User: What is the target, and where does the antibody sit on it?

Model: It is a bacterial phosphoribosyl-ATP pyrophosphatase, an enzyme of histidine biosynthesis. The site is mostly helical, with an adjoining loop.

User: Here are the sequences, numbered sequentially along each chain.

Target: MKQDILNSLDEILEQRKQASPDDSYTAKLFNDGIDSILKKVGEEATETVIASKSGKSADIIHEIADLWFHTLVLLKYHGLDSNDVLQELEGRFGLSGLEEKANRKK

Starting Fv: VH: QVQLVQSGAEVKKPGASVKVSCKVSGYPFTNLNTHWVRQAPGKGLEWMGGFNTLSGKPIYAQKFQGRVTMTEDTSTDTAYMELSSLRSEDTAVYYCATGDSLSPSPTIMRPWGRGTLVTVSS VL: QSALTQPPSASGSPGQSVTISCTGTSSDVGRLHKVSWYQQHPGKAPKLMIYEDSTRPSGVPDRFSGSKSGNTASLTVSGLQAEDEADYYCSSLLRSRDEVVFGTGTKVTVL

Model: Every structure and binding outcome here is computed, not measured. Binder residues carry VH or VL, and unlabelled residues are the target's. Initially, CDR-H3 lies against R16, Y25 and F69, while VL faces acidic E44, E47, E63 and D66. Each mutant is compared with the parent sequence, the best design so far.

User: How would VH L54M+L102I+S103N + VL S58D change the interaction?

Model: It likely wouldn't, so the parent stays. VH M54 still touches I12, VH N103 still touches Y25, and VH I102 trades R16 for L9 and L13. VL D58 gains a salt bridge to K28 but replaces a hydrogen bond to D22 with like-charge proximity, effects that may cancel.

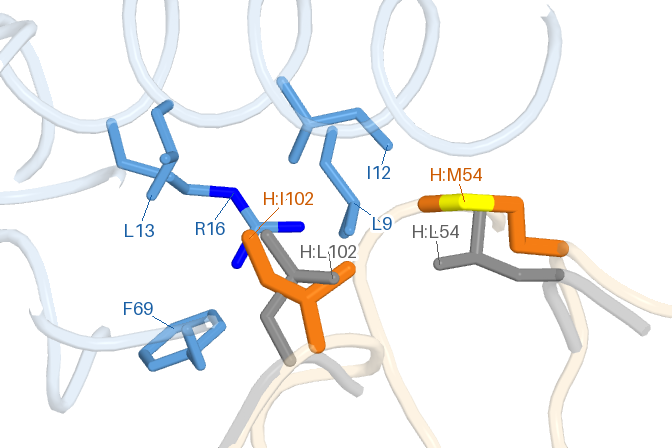
VH L102I and VH L54M are shown near L9, I12, L13, R16 and F69, with old side chains gray, new ones orange and target residues blue. In every panel, a dashed line is a polar contact in that particular model; some don't hold up in repeat predictions, and the text doesn't count them.

User: Does VH G99Q+S101N+R110D + VL H33K weaken or strengthen the grip?

Model: It is predicted to weaken it. In the parent, VH S101 hydrogen-bonds to R16 and VL H33 rests against E47. The mutant cannot be placed reliably, so contacts offer no explanation.

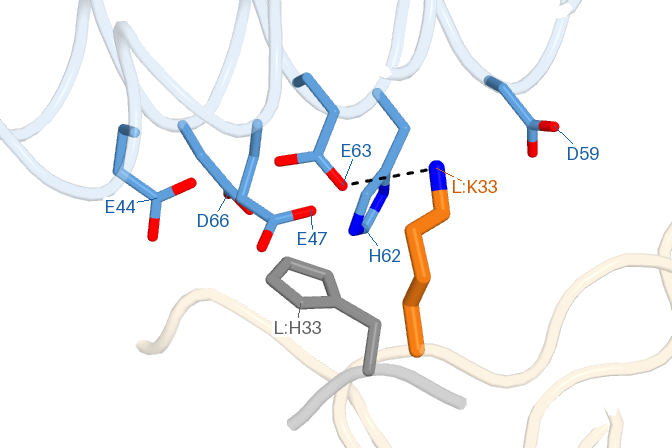
VL H33K is shown with E44, E47, E63 and D66.

User: Does VH L102I+P106R + VL H33R+K34H leave binding better or worse?

Model: Better, by prediction, and this becomes the parent sequence. In CDR-L1, VL R33 leaves E47 for a salt bridge with E63, which VL R95 gives up. VL H34 replaces salt bridges to E44 and D66 with a hydrogen bond to D66. VH I102 keeps leucine's contacts, and VH R106 has no steady partner. Arginine plausibly suits this acidic patch, but no mutation is isolated.

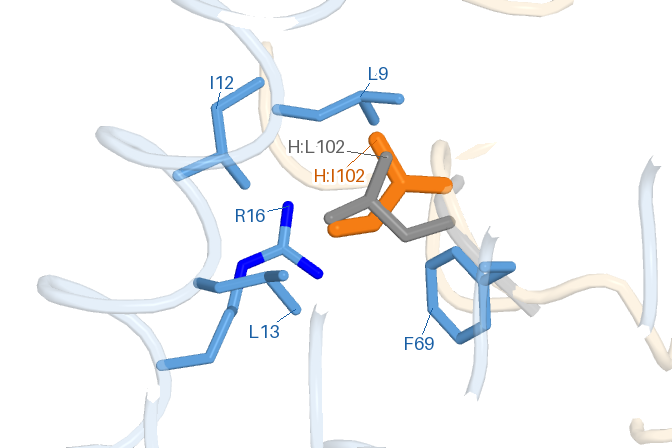
VH L102I is shown with I12, R16 and F69.

User: Would VH N31K + VL R31L+Y51Q+E52Y disrupt binding?

Model: Yes, predicted binding suffers. VL L31 loses the salt bridge to E47, and VL Y52 loses the one to K40 despite new hydrogen bonds to E44 and D66. VH K31 puts positive charge beside R16. Poorer charge matching may outweigh the added contacts.

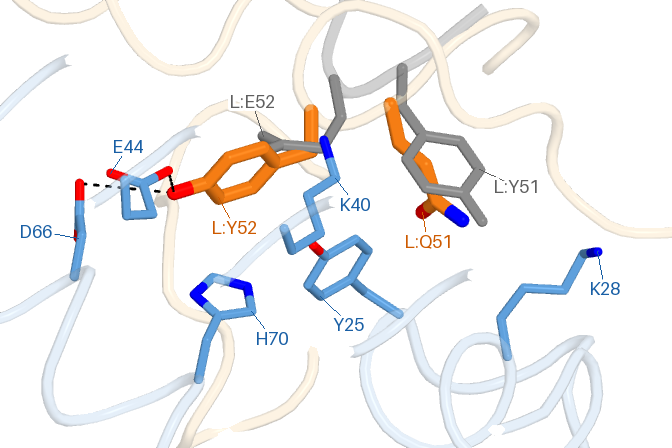
VL E52Y and VL Y51Q are shown with Y25, K40, E44 and D66.

User: Tighter or looser after VH I102L+S103F+I108L + VL P57L?

Model: Much looser, as modelled. The parent's VH S103 and VH I108 both lie against Y25. Phenylalanine might crowd that spot, but the mutant's placement is too uncertain to tell.

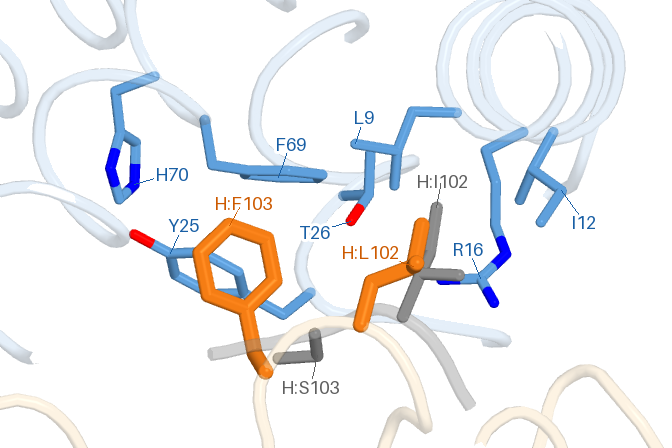
VH I102L and VH S103F are shown with I12, R16, Y25 and F69.

User: Is VH Y27F+D100S+S101K + VL R56D a poorer binder than the parent?

Model: Yes, it is predicted to be far poorer, with no trustworthy bound structure. The parent's VH D100 and VH S101 both engage R16, so removing the acid and adding lysine could turn attraction into repulsion.

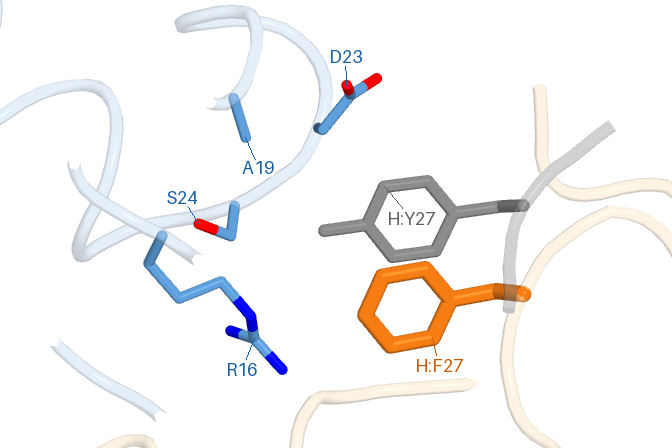
VH Y27F is shown with R16, A19 and D23.

User: How would VH P28S+M109F + VL R31Y change the interaction?

Model: It is expected to weaken it. VL Y31 keeps the contact with I50 but loses the salt bridge to E47. Neither VH position touches the target steadily, before or after, so the missing charge is the likeliest cause.

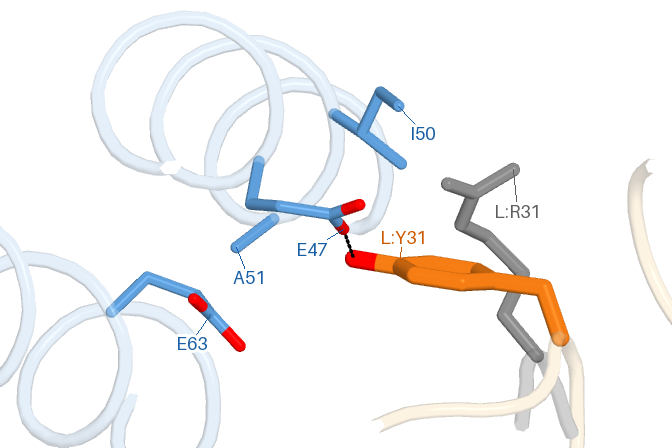
VL R31Y is shown with E47 and I50.

User: Does VH S101D+S103V+P104V + VL R56Y weaken or strengthen the grip?

Model: It strengthens the predicted grip and is carried forward. VH V103 shifts from Y25 to hydrophobic L9 and F69, while VH V104 keeps Y25 and F69 and adds D66. VH N31, VH D100 and VH D101 lose their bonds to R16, and VL Y56 has no steady contact. Better nonpolar fit in CDR-H3 may compensate.

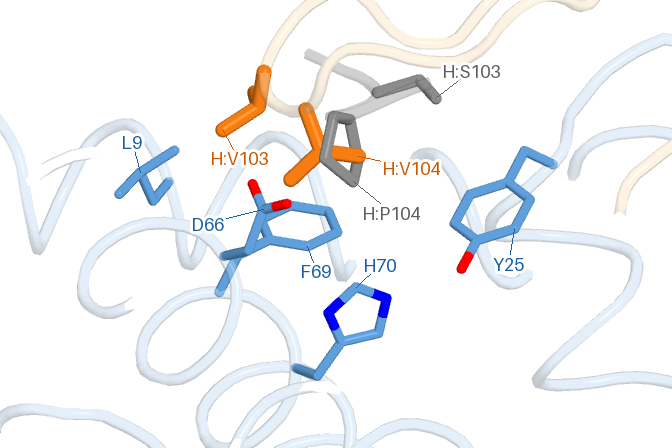
VH P104V and VH S103V are shown with L9, Y25, D66 and F69.

User: Does VL Y51W+R95K+S96G+D98N leave binding better or worse?

Model: Worse, in the prediction. VL W51 gains contact with Y25 and K28, but VH D100 stops leaning on Y25. The CDR-L3 positions, only loosely engaged before, now at most graze D59 and H62. No clear cause emerges.

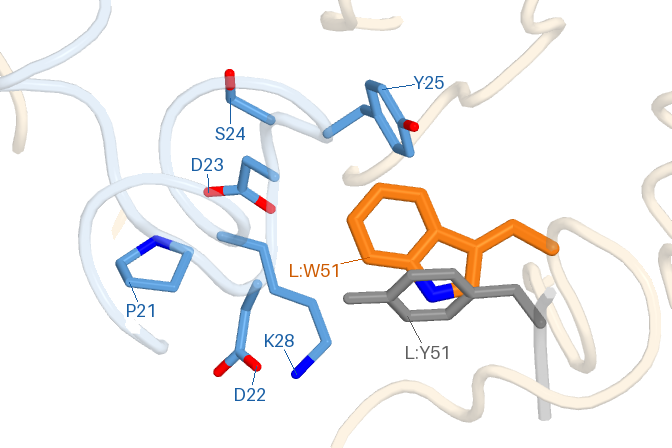
VL Y51W is shown with Y25 and K28.

User: Would VH Y27G+R110L + VL R33Q+R97K disrupt binding?

Model: Yes, severely, according to the prediction. VL Q33 reduces the E63 salt bridge to a hydrogen bond, VH L110 loses the hydrogen bond to D22's backbone, and VH G27 loses a faint contact with A19. Removing arginines near acidic residues probably contributes.

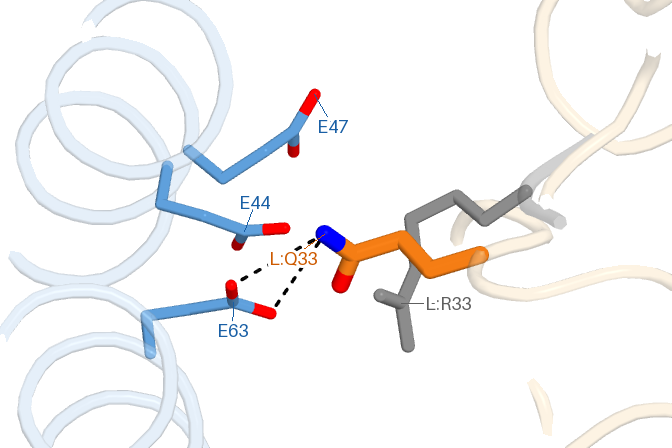
VL R33Q is shown with E44, E47 and E63.

User: Tighter or looser after VH R106I + VL S58Y+R95Q+D98T?

Model: The prediction is far looser. In this parent, VH R106 forms salt bridges with E44 and D66, which isoleucine cannot. VL Y58 trades D22 for P21, K28 and the target's N31 and D32, apparently without making up the loss.

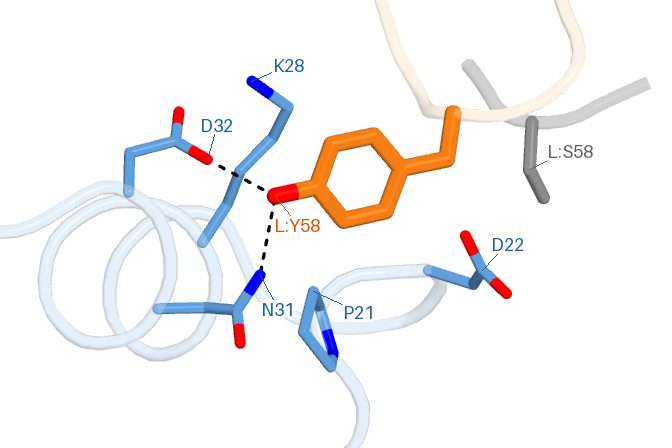
VL S58Y is shown with the target's P21, D22, K28, N31 and D32.

User: Is VH N31D + VL V29F+G30E a poorer binder than the parent?

Model: No, it is predicted to be far better, and it becomes the parent. VH D31 makes a backbone hydrogen bond to R16, which asparagine only brushed, and its charge should suit that neighbor. VL F29 and VL E30 have no steady contacts, yet VL S27 gains a backbone hydrogen bond to K56 and VL R95 settles against D59 and H62. They may reshape CDR-L1, though the credit cannot be divided.

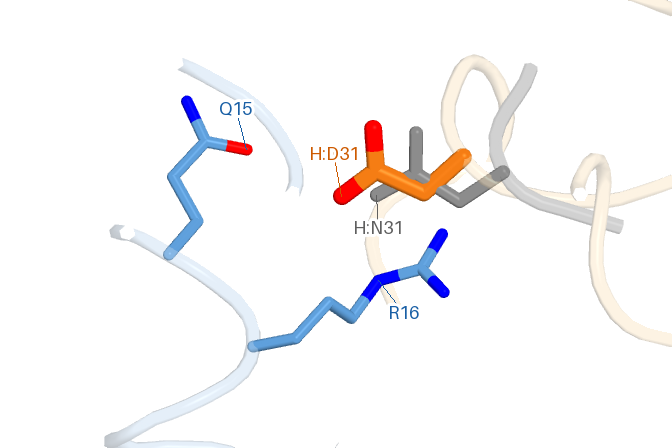
VH N31D is shown with Q15 and R16.

User: How would VH D31L+D100E+V103L + VL Y51K change the interaction?

Model: It would weaken predicted binding greatly. VH E100 adds a salt bridge to R16, VH L31 reaches I12 and Q15, and VH L103 meets A65 and F69. VL E52 loses its salt bridge to K40, perhaps disturbed by the neighboring lysine, but the contacts hardly explain so large a drop.

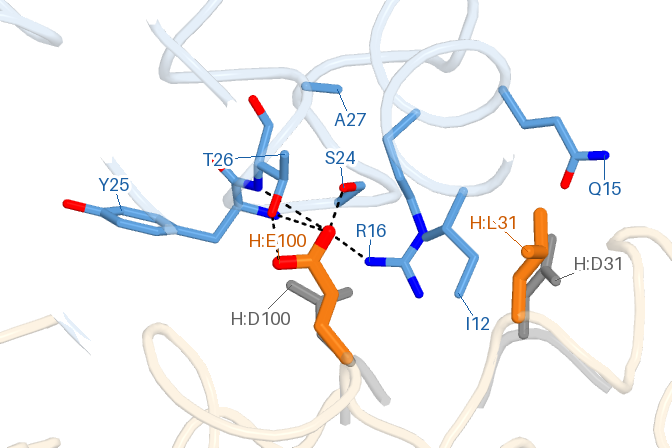
VH D100E and VH D31L are shown with I12, Q15, R16, S24 and Y25.

User: Does VH D100T+R110V + VL Y56L weaken or strengthen the grip?

Model: It is computed to weaken it sharply. VH T100 loses aspartate's hydrogen bond to the Y25 backbone, VH V110 loses light contacts along P21 to Y25, and VL L56 no longer skims K28. Together these probably loosen the hold on the target's loop.

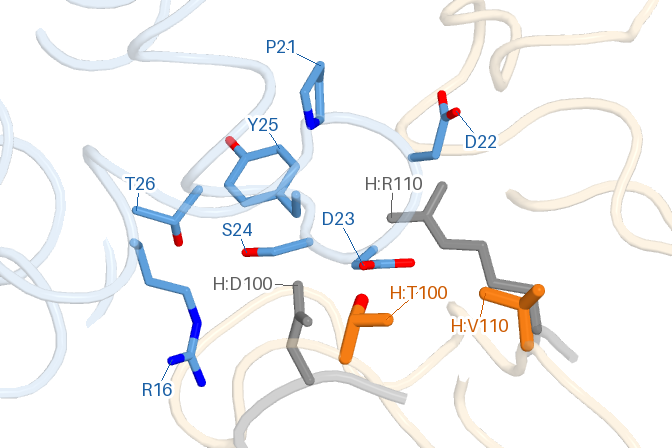
VH D100T and VH R110V are shown with P21, D22, D23, S24 and Y25.

User: Does VH G56D+I102L+V104P + VL H34K leave binding better or worse?

Model: Much worse, as predicted. VH L102 gains contact with I12 and F69, but VH P104 leaves Y25. VL K34 trades hydrogen bonds to H62 and D66 for an E44 salt bridge, close to like-charged K40. Residues that served in the starting design seem to fit this parent less well.

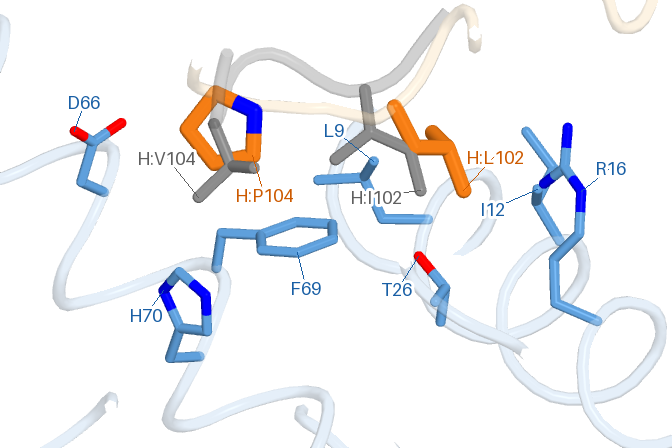
VH V104P and VH I102L are shown with I12, R16, D66 and F69.

User: Which design is best overall?

Model: The one combining VH N31D+S101D+L102I+S103V+P104V+P106R with VL V29F+G30E+H33R+K34H+R56Y. Its modelled interface is confident, and its predicted binding is far better than the start's.

Final Fv: VH: QVQLVQSGAEVKKPGASVKVSCKVSGYPFTDLNTHWVRQAPGKGLEWMGGFNTLSGKPIYAQKFQGRVTMTEDTSTDTAYMELSSLRSEDTAVYYCATGDDIVVSRTIMRPWGRGTLVTVSS VL: QSALTQPPSASGSPGQSVTISCTGTSSDFERLRHVSWYQQHPGKAPKLMIYEDSTYPSGVPDRFSGSKSGNTASLTVSGLQAEDEADYYCSSLLRSRDEVVFGTGTKVTVL

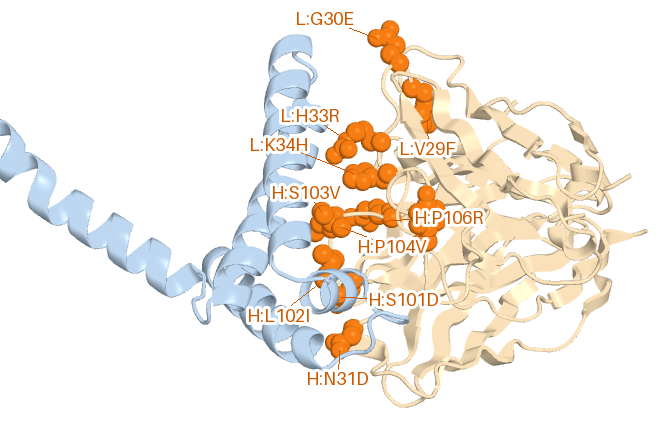
The final complex shows the target in pale blue, the binder in pale orange and side chains that differ from the start as orange spheres.

User: What does this target want from a binder?

Model: The predictions favor arginines at VL 31, VL 33 and VL 95, facing E44, E47, D59 and E63, with VH R106 retained. They also favor histidine at VL 34 for H62 and D66, and glutamate at VL 52 for K40.

Around Y25 and F69, they favor compact hydrophobic side chains such as VH V104 and VH I108. Aspartate suits VH 31 beside R16 and VH 100 against the Y25 backbone, while VH Y27 and VL S58 hold D23 and D22.

They disfavor neutralizing the arginines, putting lysine near R16, and replacing VH D100, even with glutamate. Extra contacts alone do not ensure better predicted binding, and because mutations come in groups, each single-position preference remains an inference.